Designing a minibinder against a nucleoside diphosphate kinase regulator

Target, a nucleoside diphosphate kinase regulator from Bacillota: MRKEIFITASDKQKLEKLIMEASAYETYKKDNIKKLEEELQKATVVRQEKIPDNVVTMNSHVVLENMETGEKEDYTLVYPHDADVMNNKISIMAPIGTAMLGYQVDDIIEWPVPAGTIKFKILKIVFQPEANGNYEL

Starting binder, 78 residues: SIERKLRRLESRLREFLRRLKRREFSKEEARRFAERTLRMAERLLEEAERAGDKIISLRVELIIIYIKYNLQRFLEEN

Folding the sequences together gives this model.
Amino acid sequence: MRKEIFITASDKQKLEKLIMEASAYETYKKDNIKKLEEELQKATVVRQEKIPDNVVTMNSHVVLENMETGEKEDYTLVYPHDADVMNNKISIMAPIGTAMLGYQVDDIIEWPVPAGTIKFKILKIVFQPEANGNYEL
Amino acid sequence: SIERKLRRLESRLREFLRRLKRREFSKEEARRFAERTLRMAERLLEEAERAGDKIISLRVELIIIYIKYNLQRFLEEN
């Protein structure tokens, strides 16, 4: 059974536009773009005022725990134009960004890298825009 | 060490981004700088794979994506 994920209507609309535009960029793997598109189509759409505060939304700052090592990583999930790898602002179009969107605290996500597969637990959300009344990010 | 090489790669990425922002590159210079940086990243990725270092492997992949994205935008805008 695939895990149910949640997305705001606003984020879904923006991401659908981004996917259309992203096909022009050779930077992004077609498989990852297709995965994001599929996840958006299956996601439960929720009004931004009603989205649970434990859901990873666009511009959320999350803490991930590496299930193998116990080490923690902080990431902010952003649109590509706001990406800043040096400050852990990770594009939604990067595979790890695609993998976390819409999931909830305590969910485990898996991501393959050349050295193997990483399992991360979504440990907590440090900041979610919607929980702070910001619906325009 | 792999970590030292990652910091060196990150330092080179910072220089790339700074010169893009300041318009200190021609298209040819930006492409060449990016290609050299990508080769550094690819070699480090191979080292991370051999060492089983999944976190550095993830970090280097993110850097590769970021370099390619910024280069493509620069080439399209100039």

The binder's third helix lies along a largely hydrophobic site, running from target Ile118 and Phe120 past Ile90 and Ile96 to Tyr25 and Tyr28. Helix 1 meets target Met86, and helix 2 meets target Pro114. All structures and binding effects here are computed from models, not measured.

1. Predicted binding verdict, glycine 52 to asparagine and tyrosine 66 to leucine in the binder: greatly worsened. Originally, loop residue Gly52 grazes target Ala115, while Tyr66 in helix 3 lies against target residues 83 to 85 and hydrogen-bonds to the Ala83 backbone. The variant cannot be placed reliably, so contacts cannot explain the loss.

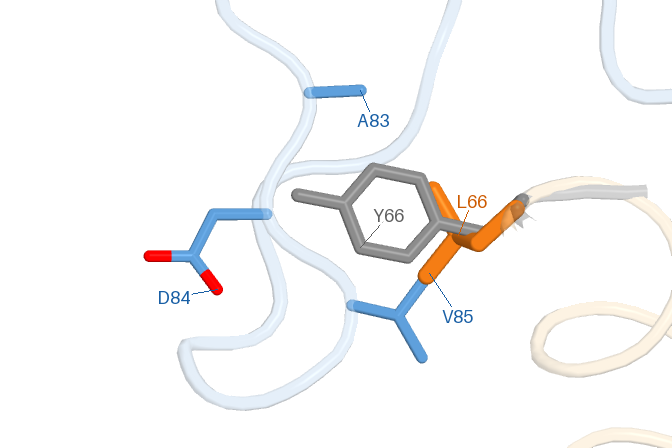
Tyrosine 66 to leucine, overlaid on the earlier pose, with the old side chain gray, the new one orange and target Ala83, Asp84 and Val85 blue. The close-ups each come from a single predicted structure, whose polar contacts are dashed; a bond that most other predictions lack is treated as absent in the text.

2. For the variant with glutamate 49 to aspartate, arginine 59 to glutamine, glutamate 61 to aspartate and tyrosine 66 to histidine, we'd expect weaker binding than the running best's. His66 keeps the backbone hydrogen bond, but both aspartates scarcely reach target Pro114, and Gln59 loses arginine's bonds to target Val85 and Asn88. Shorter reach may be the shared problem.

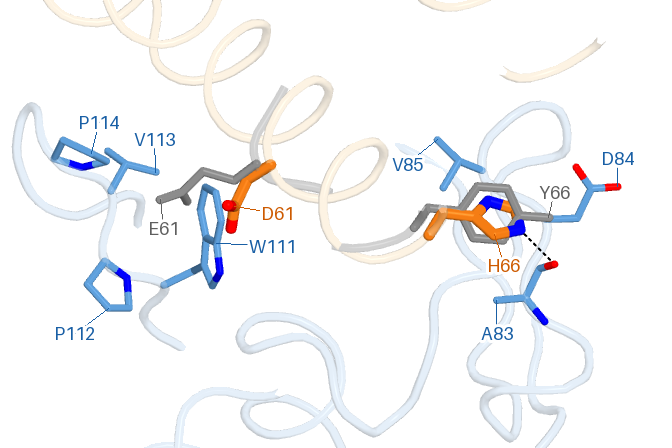
Tyrosine 66 to histidine and glutamate 61 to aspartate, with target Ala83, Val85, Trp111 and Pro114.

3. Predicted binding after glutamate 49 to methionine and isoleucine 55 to methionine is stronger. Position 49 in helix 2 stays against target Pro114, while position 55 in helix 3 adds target Glu73 and Ile118 to its Phe120 contact. Binder Ser57 gains a hydrogen bond to the target's Ala115 backbone. Flexible, nonpolar methionine plausibly suits this surface, though neither replacement is isolated. Both carry forward.

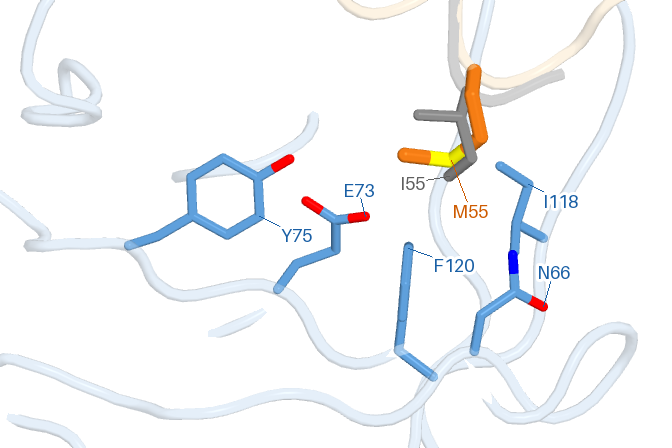
Isoleucine 55 to methionine, with target Glu73, Ile118 and Phe120.

4. Status of arginine 73 to glutamine: predicted affinity retained from the running best. This helix 3 position trades a glancing contact with target His81 for one with Tyr25, so little seems at stake. Arg73 stays.

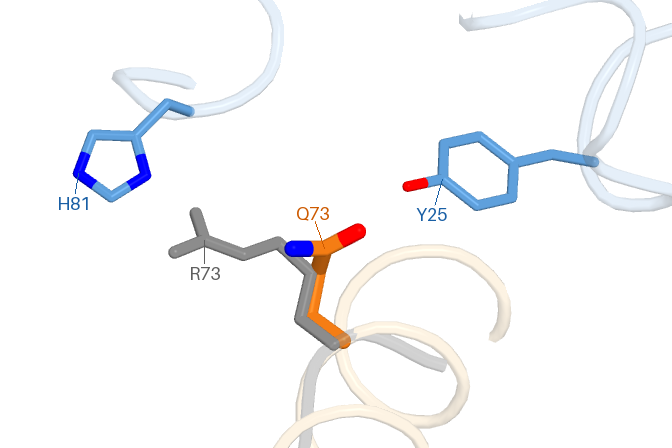
Arginine 73 to glutamine, with target Tyr25 and His81.

5. Against the running best, the variant with lysine 54 to glutamine, serine 57 to phenylalanine, isoleucine 65 to aspartate and tyrosine 69 to phenylalanine loses on predicted affinity. Lys54's salt bridge to target Glu68 becomes a hydrogen bond. The phenylalanines lack the hydroxyls that bond to the target backbone at Ala115 and His81, and Asp65 gives up packing against target Ala94. Any of these helix 3 losses could contribute.

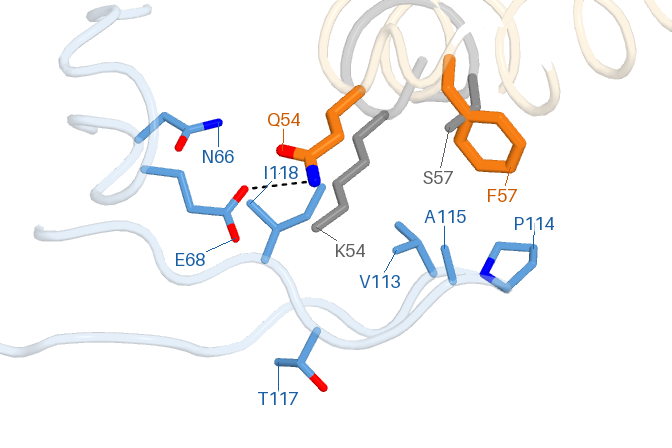
Lysine 54 to glutamine and serine 57 to phenylalanine, with target Glu68, Val113, Pro114 and Ala115.

6. Predicted binding verdict, glycine 52 to isoleucine in the binder: steady. The larger loop residue still only brushes target Ala115, apparently adding no useful packing. Gly52 stays.

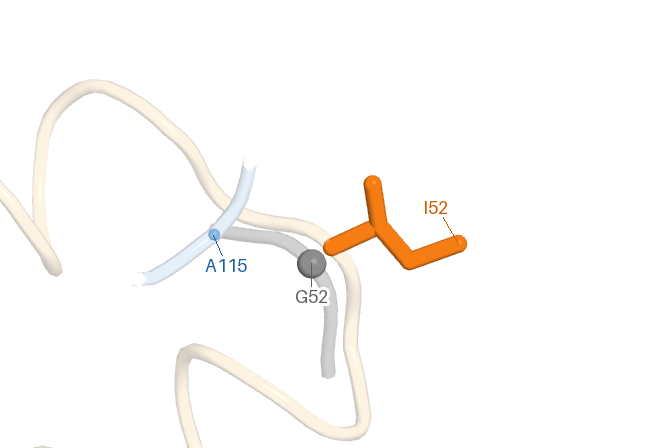
Glycine 52 to isoleucine, with target Ala115.

7. For the alanine 48 to serine variant, we'd expect binding on par with the running best's. Both small residues sit in helix 2 at the fringe of target Ala115, and the hydroxyl finds no target partner. Ala48 stays.

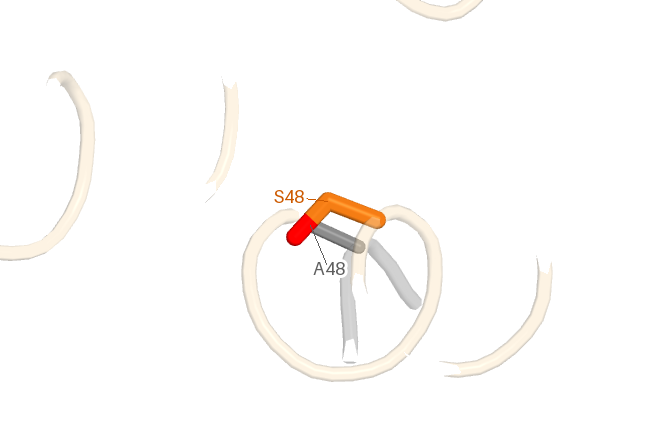
Alanine 48 to serine, with no target residue near enough to draw.

8. Predicted binding after alanine 48 to asparagine is weaker. Its own contact with target Ala115 remains marginal, but binder Ser57 shifts from target Pro114 and Ala115 to Val113, losing its hydrogen bond. The bulkier residue may act indirectly, by disturbing that fit.

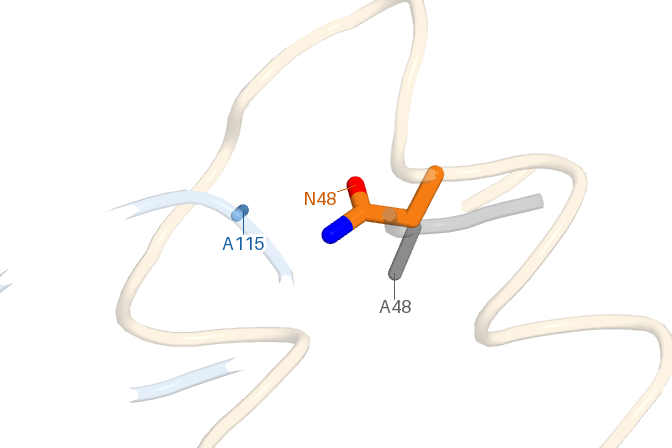
Alanine 48 to asparagine, with target Ala115.

9. Status of leucine 58 to glycine: predicted affinity greatly improved over the running best. Leucine in helix 3 rests against target Ile96 and Val113, whereas glycine makes only faint contacts. However, binder Met55 and Leu62 now both reach target Trp111. Removing the side chain probably makes room around that large ring, outweighing glycine's usual cost in a helix. Gly58 carries forward.

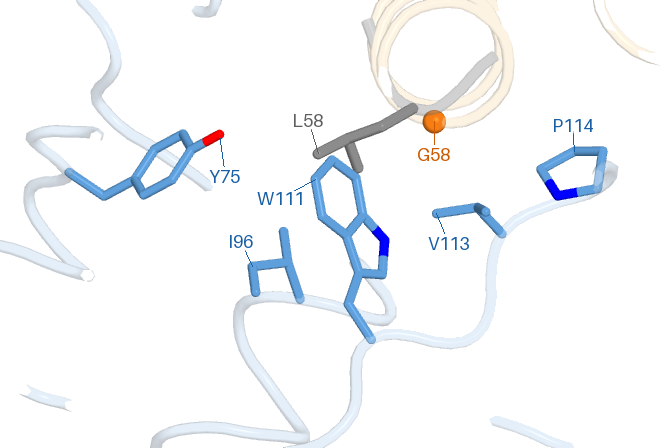
Leucine 58 to glycine, with target Ile96, Trp111 and Val113.

10. Against the running best, the variant with leucine 13 to tyrosine, glutamate 61 to arginine, leucine 62 to phenylalanine and arginine 73 to lysine loses heavily on predicted affinity. Beforehand, Leu13 meets target Met86, Glu61 pairs with target Lys29, Leu62 nestles among target Ile90, Ile96 and Trp111, and Arg73 touches target His81. Charge reversal or crowding could be responsible, but no dependable model of the complex emerges to check.

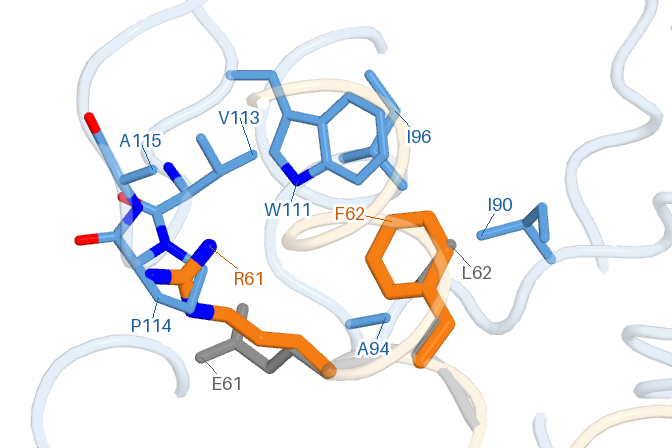
Leucine 62 to phenylalanine and glutamate 61 to arginine, overlaid on the earlier pose, with target Ile90, Ile96, Trp111 and Pro114.

11. Predicted binding verdict, arginine 14 to isoleucine, leucine 62 to isoleucine, isoleucine 63 to valine and isoleucine 65 to valine: greatly worsened. Position 14 keeps target Met86, but 62 loses target Ile90 and Ile96, 63 its faint touch on Val85, and 65 its contact with Thr27. Binder Arg59 also loses its bond to target Val85. Shorter or differently branched side chains may fill the site less well.

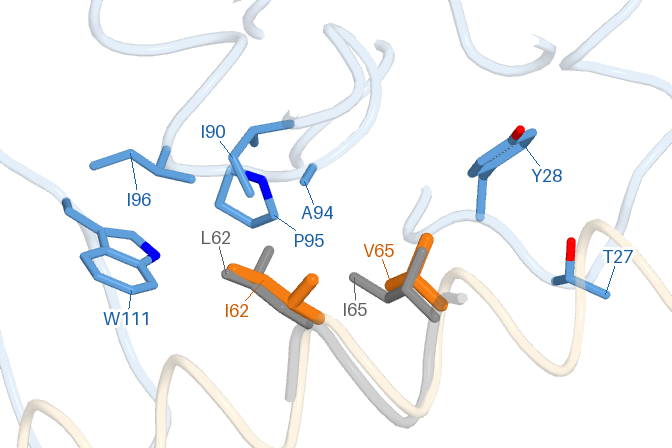
Leucine 62 to isoleucine and isoleucine 65 to valine, with target Thr27, Tyr28, Ile90, Ile96 and Trp111.

12. For the variant with arginine 36 to glutamate, methionine 49 to glutamate, isoleucine 65 to phenylalanine and tyrosine 66 to serine, we'd expect binding comparable to the running best's. Position 36 lies off the interface, and 49 keeps target Pro114. Position 65 moves from target Thr27 and Tyr28 to Ala94 and Pro95, while Ser66 sheds most of tyrosine's contacts. The effects may be small or may cancel, and nothing is kept.

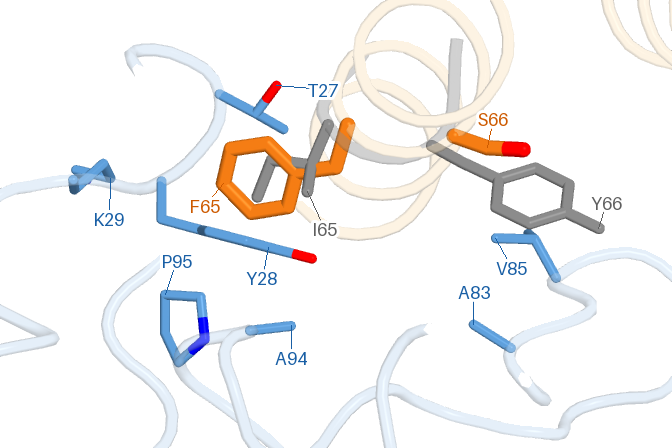
Isoleucine 65 to phenylalanine and tyrosine 66 to serine, with target Tyr28, Val85, Ala94 and Pro95.

13. Predicted binding after tyrosine 66 to serine alone is about the same. The ring's packing and the hydrogen bond to target Ala83 disappear, but binder Leu62 picks up target Val85, perhaps compensating. A well-connected residue can thus be dispensable. The running best is unchanged.

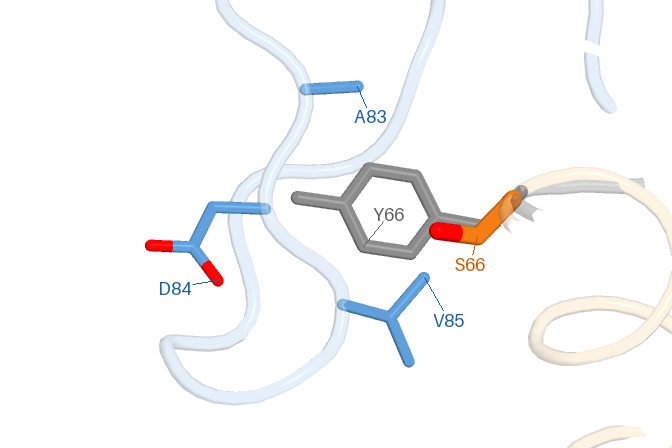
Tyrosine 66 to serine, with target Ala83, Asp84 and Val85.

14. Status of isoleucine 65 to glutamine with tyrosine 66 to serine: predicted affinity retained. Gln65 keeps target Thr27 and exchanges Tyr28 for Ala94, while Ser66 again only skims target Val85. Position 65 seems to tolerate a neutral polar chain, but the pair is not adopted.

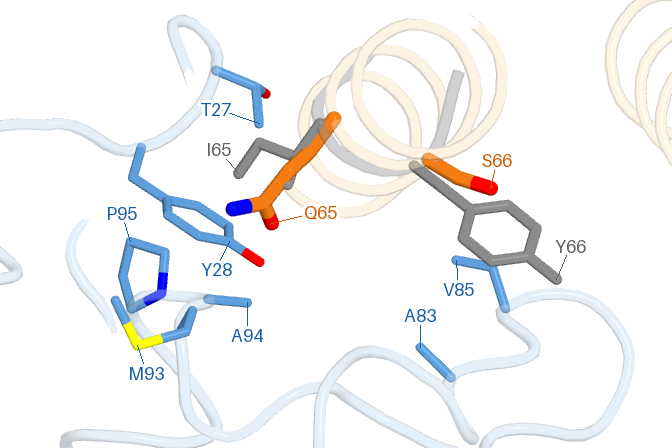
Isoleucine 65 to glutamine and tyrosine 66 to serine, with target Thr27, Tyr28, Val85 and Ala94.

15. Against the running best, the variant with arginine 14 to lysine, leucine 45 to glutamine, isoleucine 65 to methionine and tyrosine 66 to serine wins on predicted affinity. Lys14 and Gln45 preserve contacts with target Met86 and Pro114, respectively. Met65 leaves target Thr27 and Tyr28 for Met93 and Ala94, a plausible hydrophobic match. Ser66 is neutral alone, so the gain presumably involves the others, though none is isolated. All four carry forward.

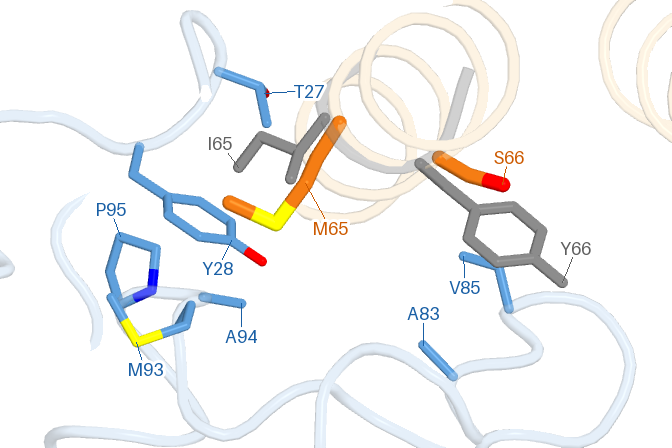
Isoleucine 65 to methionine and tyrosine 66 to serine, with target Tyr28, Val85, Met93 and Ala94.

16. Predicted binding verdict, glutamate 61 to isoleucine in the binder: greatly worsened. Glu61 lies against target Pro114, whereas Ile61 meets target His81 with the binder docked differently. Glutamate may help set the orientation of helix 3.

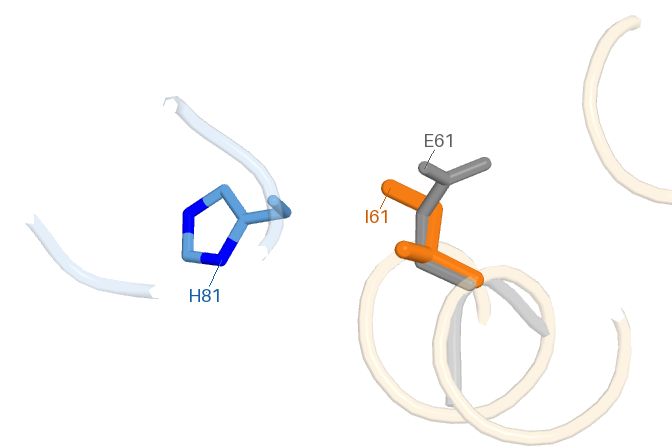
Glutamate 61 to isoleucine, with the old binder overlaid on the new pose beside target His81.

The overall best comes from trial 15 and is predicted, with a confidently modelled interface, to bind far better than the start: SIERKLRRLESRLKEFLRRLKRREFSKEEARRFAERTLRMAERLQEEAMRAGDKMISGRVELIIMSIKYNLQRFLEEN

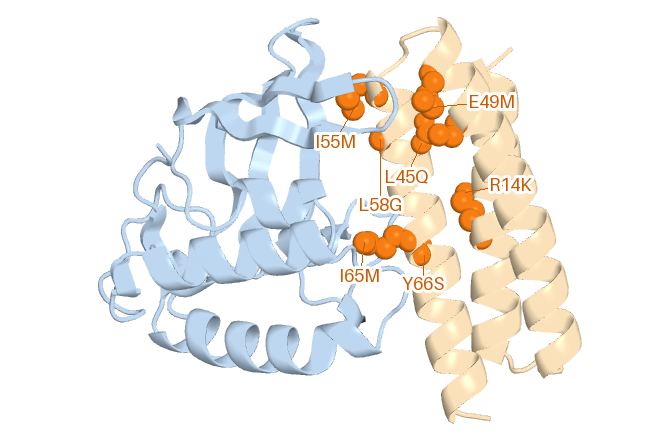
The final complex, with the target pale blue, the binder pale orange and side chains that differ from the start as orange spheres.

The predictions favor a binder whose third helix combines hydrophobic packing with room for target Trp111. Glycine at binder position 58 is the clearest single gain. Around it, the favored combination has Met55 against target Ile118 and Phe120, Leu62 against target Val85, Ile90 and Trp111, and Met65 against target Met93 and Ala94.

They also favor keeping the polar contacts from Lys54 to target Glu68, Ser57 to the target's Ala115 backbone, and Arg59 to target Val85 and Asn88, along with Tyr69 among the target's tyrosines, although these positions are replaced only in groups. Glu61 is best left beside target Pro114, while Ser48, Ile52, Ser66 and Gln73 are each tolerated. The predictions argue against isoleucine at 61, asparagine at 48 and a return to leucine at 58, and, less directly, against reshaping Leu62 or pairing Asn52 with Leu66.